Client: The site on this organic solvent tolerance-like N-terminal domain-containing protein from Entotheonella mixes greasy strands with arginines and polar loops. How does a nanobody cover the hydrocarbon while satisfying the polar groups?

Target: MTFDRQTQTFLFQERVRVRRCDMTILCDRLRVFNDSAGQHVERLLFTGNVRMEQGARRVTAERAEYFDAEQKLILTGNPKAWDIEEQNELTGEEIVVFLEEDKMFVKQAHVRFHPRQQPSESP

Starting nanobody: QVQLVETGGGLVQAGGSLRLSCAASGSTSSLYATGWFRQAPGKEREFVATIYRFFDITYYADSVKGRFTISRDNGKNMVYLQMHSLKPEDTAIYYCAAATRVAGGLAEEYDYWGQGTQVTVSS

Folding the sequences together gives this model.
């Protein structure tokens, strides 16, 4: 972990894991942006192999950005979402998660039906 | 005006486990990070682990990664250090420390300190 006082940022690297309630986020790098006094987090930036798990919900992306004022997480860079009990995959330009409302929105959404929905041998 | 009290130290055989607790009281709502440092005889105080208020992010010294887990009890102002696979090299006085601003692995970054609790690991 390194700290840059000029930008008021922390950098965490290698197998980053964070948790909030029932949500876990994994990534390669986490950058933390604080207020000018260094007392409160304003923004988090997750980069590299981002994976979010919340209950049965799974989301992967190249990047995720957390905004404290809005309590939201925005995932970008080929974002994909699915429920582990379902075979359909939702993709789009970005996925927005509102953490206090537990709601997810997908910009320019596309649904992909996966032909192999079962662990069985069919086709 | 934060007071920190450590408990849970003691004598344990190598390979054993121990859990340290840090109770915080006073103006704890201003805390940014709470963590653990240790000092072995004849050595400088060394960083062990810290937990941040934002997303309960954790940061560990390389020497304890995979063996120690820092955690927080939300609402009780308690921070725990669960230690597994203890080695004689882990023998030290363990100090709870807390910061009101951005803090990493440098002792100078922490504003409040407990009195320490002794951990002794026999071979």

Consultant: The starting design uses mainly CDR2 against the strands, with CDR1 and CDR3 reaching the loops. Every structure and binding outcome here is a computer prediction, not a measurement. Numbering is sequential along each chain, and all changes are in the binder. Each mutant is compared with the incumbent, the best design so far.

Client: What does F55S do? This CDR2 ring lies among target V18, R20, M23, I25, L44, Y66 and L99, with a backbone hydrogen bond to target R19.

Consultant: Computed binding goes down, and the binder has no reliable placement. Serine probably leaves that broad nonpolar pocket unfilled.

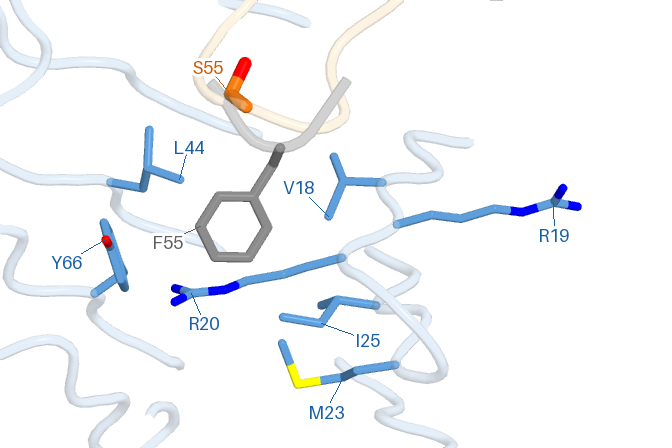
F55S overlaid on the earlier pose near target V18, I25, L44 and Y66, with the old side chain gray, the new orange and target residues blue. Only one of the repeated predictions is pictured each time, with dashes for its possible hydrogen bonds; some don't hold up in repeat predictions, and the text doesn't count them.

Client: And Y32T, in CDR1? The tyrosine contacts target F10, N34, Q39 and V41, and hydrogen-bonds to N34.

Consultant: It lowers computed binding and leaves the docking uncertain. Threonine keeps a hydroxyl but likely lacks the ring's reach and surface.

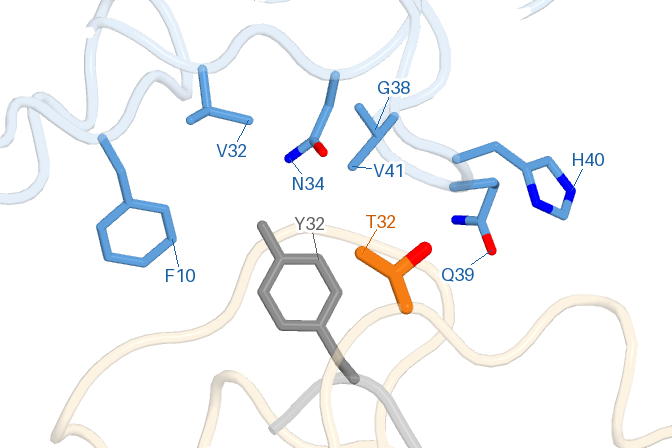
Y32T with target F10, N34, Q39 and V41.

Client: What about D56G, where the CDR2 aspartate only grazes target R19?

Consultant: Down goes computed binding, with no settled arrangement. Glycine may loosen the loop, and it removes a negative charge near the arginine.

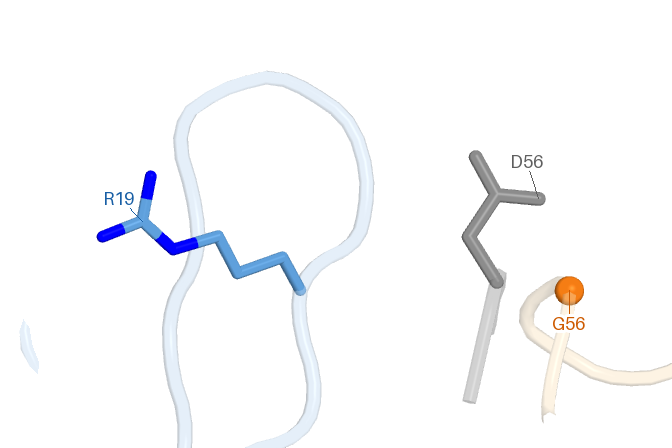
D56G beside target R19.

Client: How about F54M+A103W? In CDR2, F54 rests against target V32, V41 and L44; in CDR3, A103 brushes target F10.

Consultant: The pair reduces computed binding, and no dependable complex emerges. Tryptophan might crowd the interface, but the two effects cannot be separated.

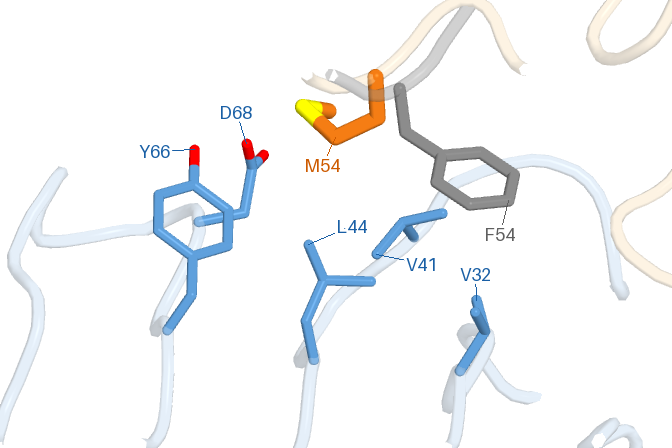
F54M with target V32, V41, L44 and Y66.

Client: Y32D+F54L replaces two rings, the first by target F10 and N34, the second by target V32, V41 and L44. What follows?

Consultant: Computed binding falls, and the fit is unresolved. Burying aspartate near nonpolar residues could be costly, though neither change is isolated.

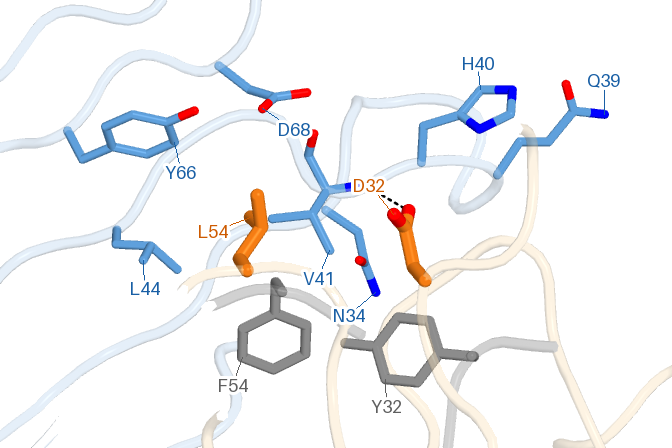
Y32D+F54L with target N34, Q39, V41 and L44.

Client: Take F54V+F55Y, altering the neighbouring rings that share target L44.

Consultant: This mutant's computed binding drops, without a trustworthy orientation. One side chain shrinks while the other gains a hydroxyl, and this comparison alone cannot say which matters.

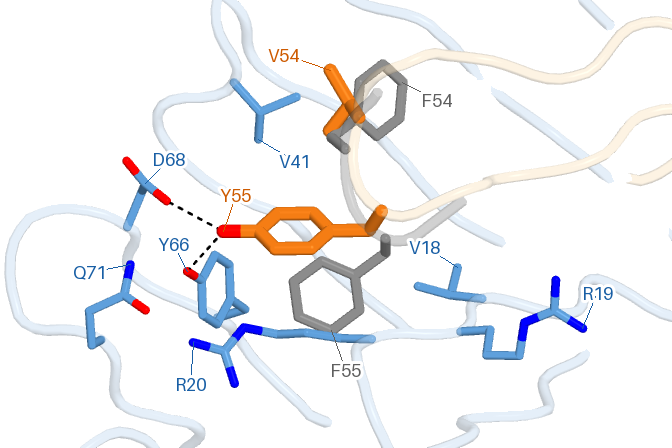
F54V+F55Y with target V18, R19, V41 and Y66.

Client: Suppose D56F puts a ring where aspartate skims target R19?

Consultant: Computed binding goes down, and the binder's position is unclear. Rings can stack on arginine, but here the lost charge or added bulk may outweigh that.

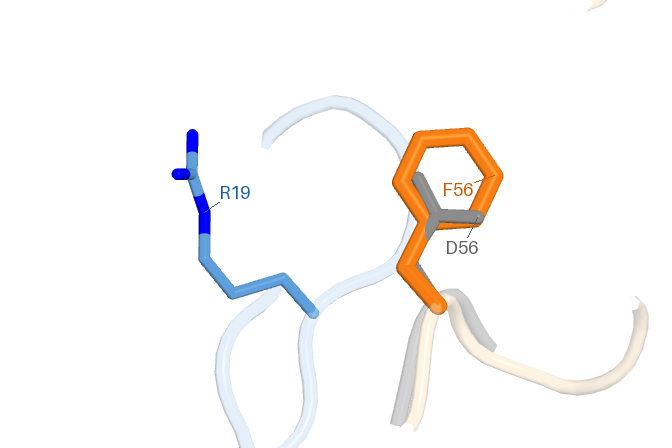
D56F beside target R19.

Client: What of A103L, enlarging the alanine at the edge of target F10?

Consultant: Computed binding declines, with no convincing docking. Together with the tryptophan mutant, this suggests limited room, although no clash is established.

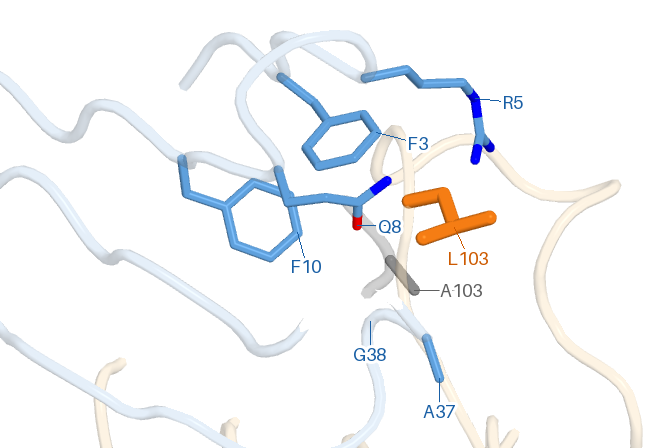
A103L overlaid on the earlier pose near target F3, R5 and F10.

Client: Next door, G104 makes glancing contact with target M1. How does G104W fare?

Consultant: Computed binding is lower, and no placement stands out. CDR3 may need glycine's small size or its unusual backbone freedom.

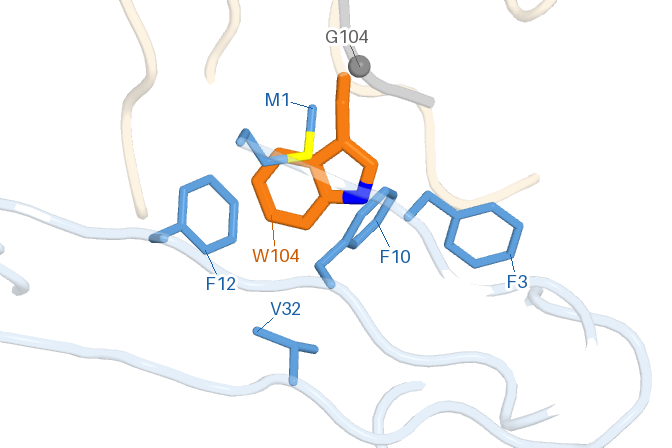
G104W overlaid on the earlier pose near target M1, F3 and F10.

Client: Y32N offers an amide in place of the tyrosine that bonds to target N34. What happens?

Consultant: It sends computed binding down and leaves the geometry in doubt. As with threonine, hydrogen-bonding ability apparently cannot replace the ring.

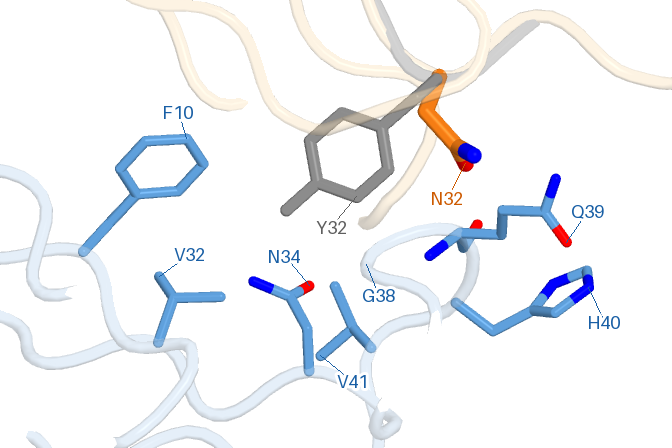
Y32N overlaid on the earlier pose near target F10, N34 and V41.

Client: And Y32R+T100M? Both old residues meet target Q39, the CDR3 threonine only lightly.

Consultant: Together they decrease computed binding, giving no well-defined complex. A charge beside target F10 and V41 is suspect, but methionine could contribute too.

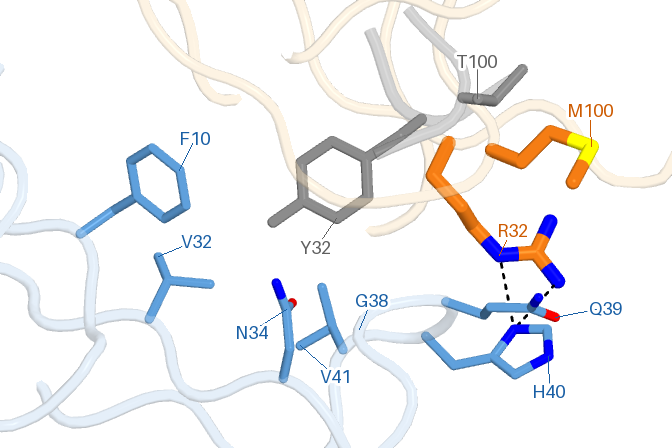
Y32R+T100M with target F10, N34, Q39 and V41.

Client: Then Y32R alone, at that same spot among target F10, N34, Q39 and V41?

Consultant: Computed binding again goes down, with the docking undetermined, so arginine suffices without methionine. It has length, but presumably lacks the neutral aromatic face this spot prefers.

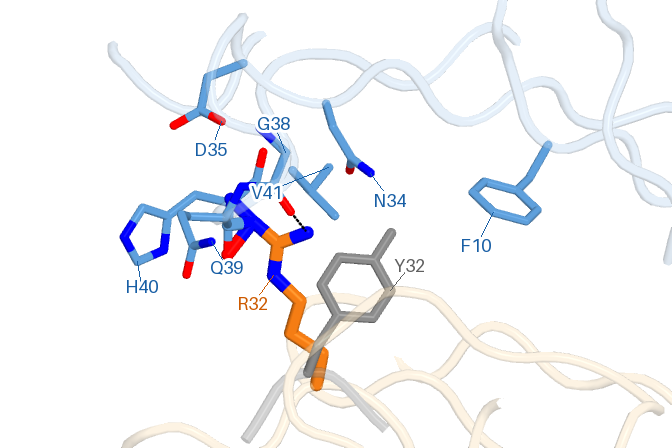
Y32R with target F10, N34, Q39 and V41.

Client: Y52 in CDR2 leans on target F10. What does Y52P give?

Consultant: A fall in computed binding, and no credible bound arrangement. Proline removes both the aromatic ring and a backbone NH, so it may distort the loop besides losing contact.

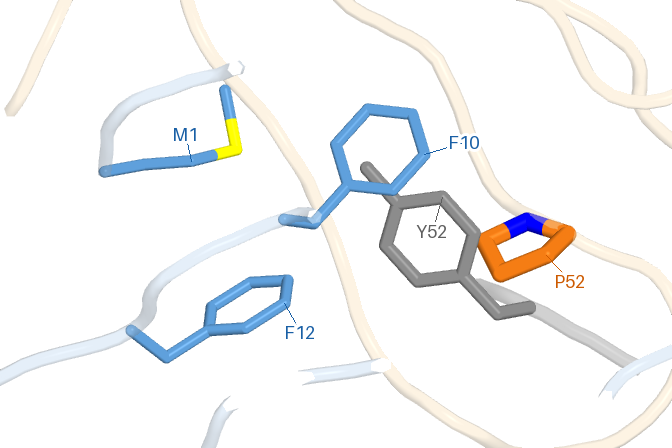
Y52P with target M1, F10 and F12.

Client: How about D56Y, a polar ring for the aspartate just touching target R19?

Consultant: Computed binding drops, and the placement is unreliable. Glycine, phenylalanine and tyrosine all fare worse, suggesting that aspartate's charge or its shaping of the loop matters despite the scant contact.

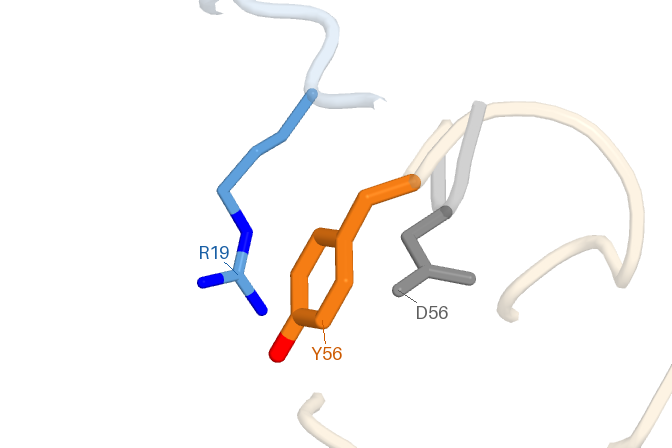
D56Y beside target R19.

Client: Y59 in CDR2 covers target M1 and F12. And with Y59R?

Consultant: The change takes computed binding down and leaves no clear fit. Those nonpolar partners probably suit a ring better than a charge.

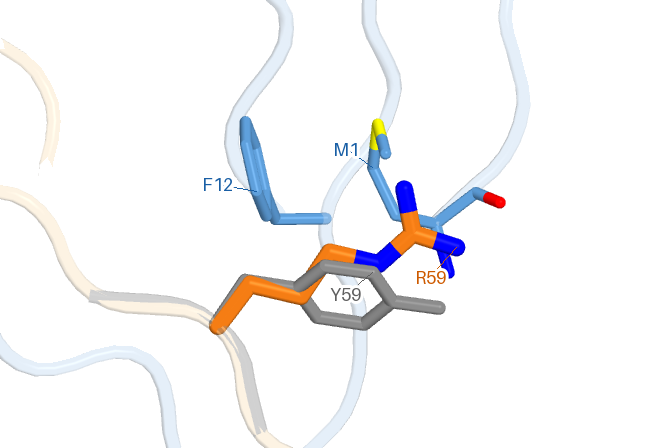
Y59R overlaid on the earlier pose near target M1 and F12.

Client: What about F54V by itself, trimming the ring against target V32, V41 and L44?

Consultant: Computed binding goes up, making this the incumbent. Valine still contacts target V41 and L44 but lets go of V32, while binder F55 loses target M23. Fewer contacts do not explain a gain; perhaps the compact side chain lets the loop seat more comfortably. The result also points to F55Y as the problem in the earlier pair, possibly because its hydroxyl suits the greasy pocket poorly.

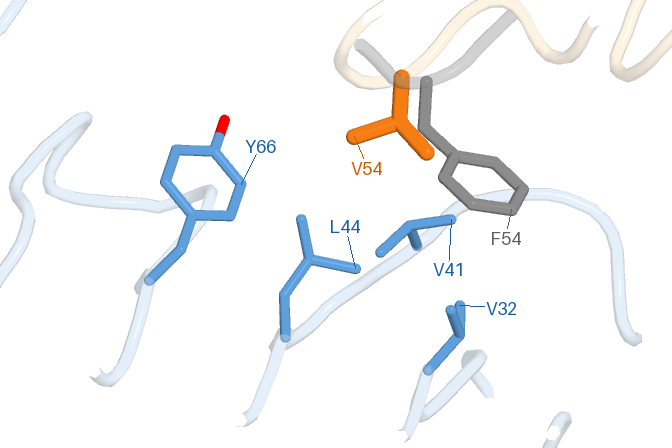
F54V with target V32, V41, L44 and Y66.

Client: On that background, what does Y52W+T100I do? The tyrosine sits against target F10, and the threonine grazes target Q39.

Consultant: Computed binding rises sharply, and both changes carry forward. W52 contacts target M1, V32 and V41 instead of F10, and the I100 backbone hydrogen-bonds to target H40. Binder Y32 gives up target N34 and Q39 for a hydrogen bond to the V41 backbone. Binder D56 gains a salt bridge with target R19, and binder V102 a backbone-to-backbone bond with target Q39.

The larger ring plausibly covers nonpolar surface that valine leaves open, while isoleucine may help position CDR3. Neither change can be credited separately.

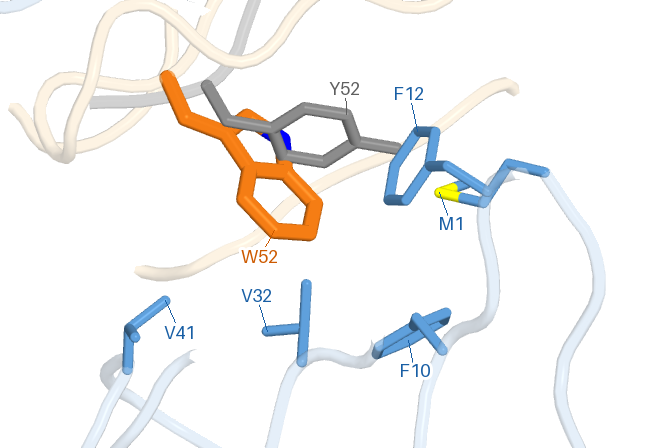
Y52W with target M1, F10, F12, V32 and V41.

Client: And R53Y, at a CDR2 position with no consistent target contact?

Consultant: Up goes computed binding, and this mutant becomes the incumbent. Tyrosine makes no lasting contact either, but binder framework residue R72 gains a backbone hydrogen bond to target R19, and binder V102 now rests against target Q39. The effect looks indirect, perhaps from reshaping the loop or removing positive charge facing an arginine-bearing site.

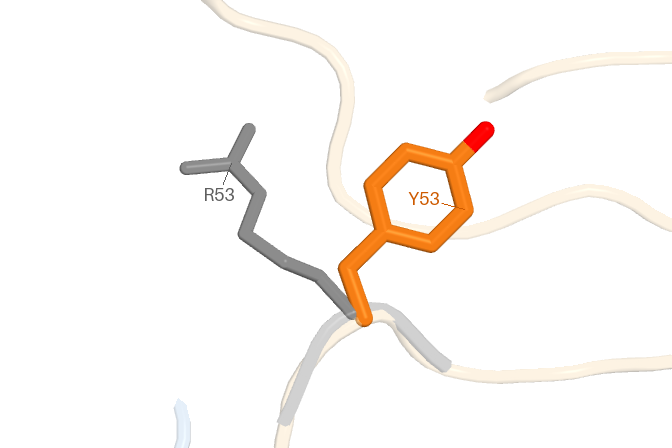
R53Y, with no target residue close enough to be drawn.

Client: Which design comes out best overall?

Consultant: The one carrying Y52W+R53Y+F54V+T100I. Its computed binding is far above the start's, and its interface is confidently predicted.

Final nanobody: QVQLVETGGGLVQAGGSLRLSCAASGSTSSLYATGWFRQAPGKEREFVATIWYVFDITYYADSVKGRFTISRDNGKNMVYLQMHSLKPEDTAIYYCAAAIRVAGGLAEEYDYWGQGTQVTVSS

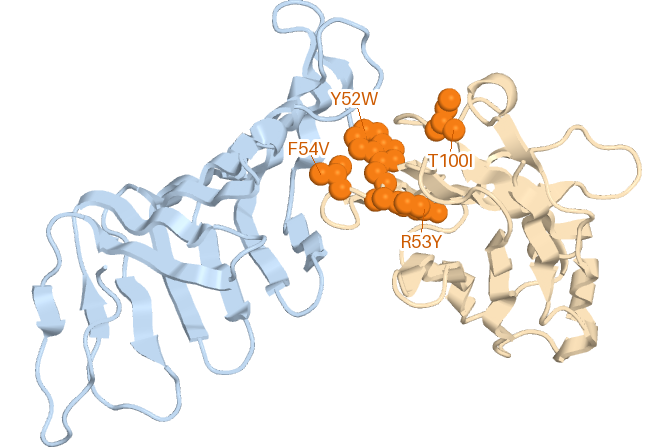
The whole final complex, with the target pale blue, the binder pale orange and the side chains that differ from the start as orange spheres.

Client: So what does this target want from a binder?

Consultant: The predictions favor a hydrophobic CDR2 with polar anchors alongside. Binder F55 fills the pocket around target V18, I25, L44, Y66 and L99. Compact V54 ends up against target V41 and Y66, and broad W52, tested only together with I100, covers target V32 and V41. Binder I57, never varied, contacts target F12, L30 and L44, while Y59 covers target M1.

For the anchors, they favor aspartate at binder position 56, pairing with target R19, and tyrosine at 32, bonding to the target V41 backbone. The backbones of binder F55 and D56 also hold target R19, and those of I100 and V102 hold target H40 and Q39. At binder position 53, tyrosine is preferred to arginine despite making no steady contact.

In the binder, they disfavor small polar or charged replacements at 32, serine or tyrosine at 55, proline at 52, glycine or rings at 56, arginine at 59, and bulk at 103 or 104. A light contact is no guarantee of spare room.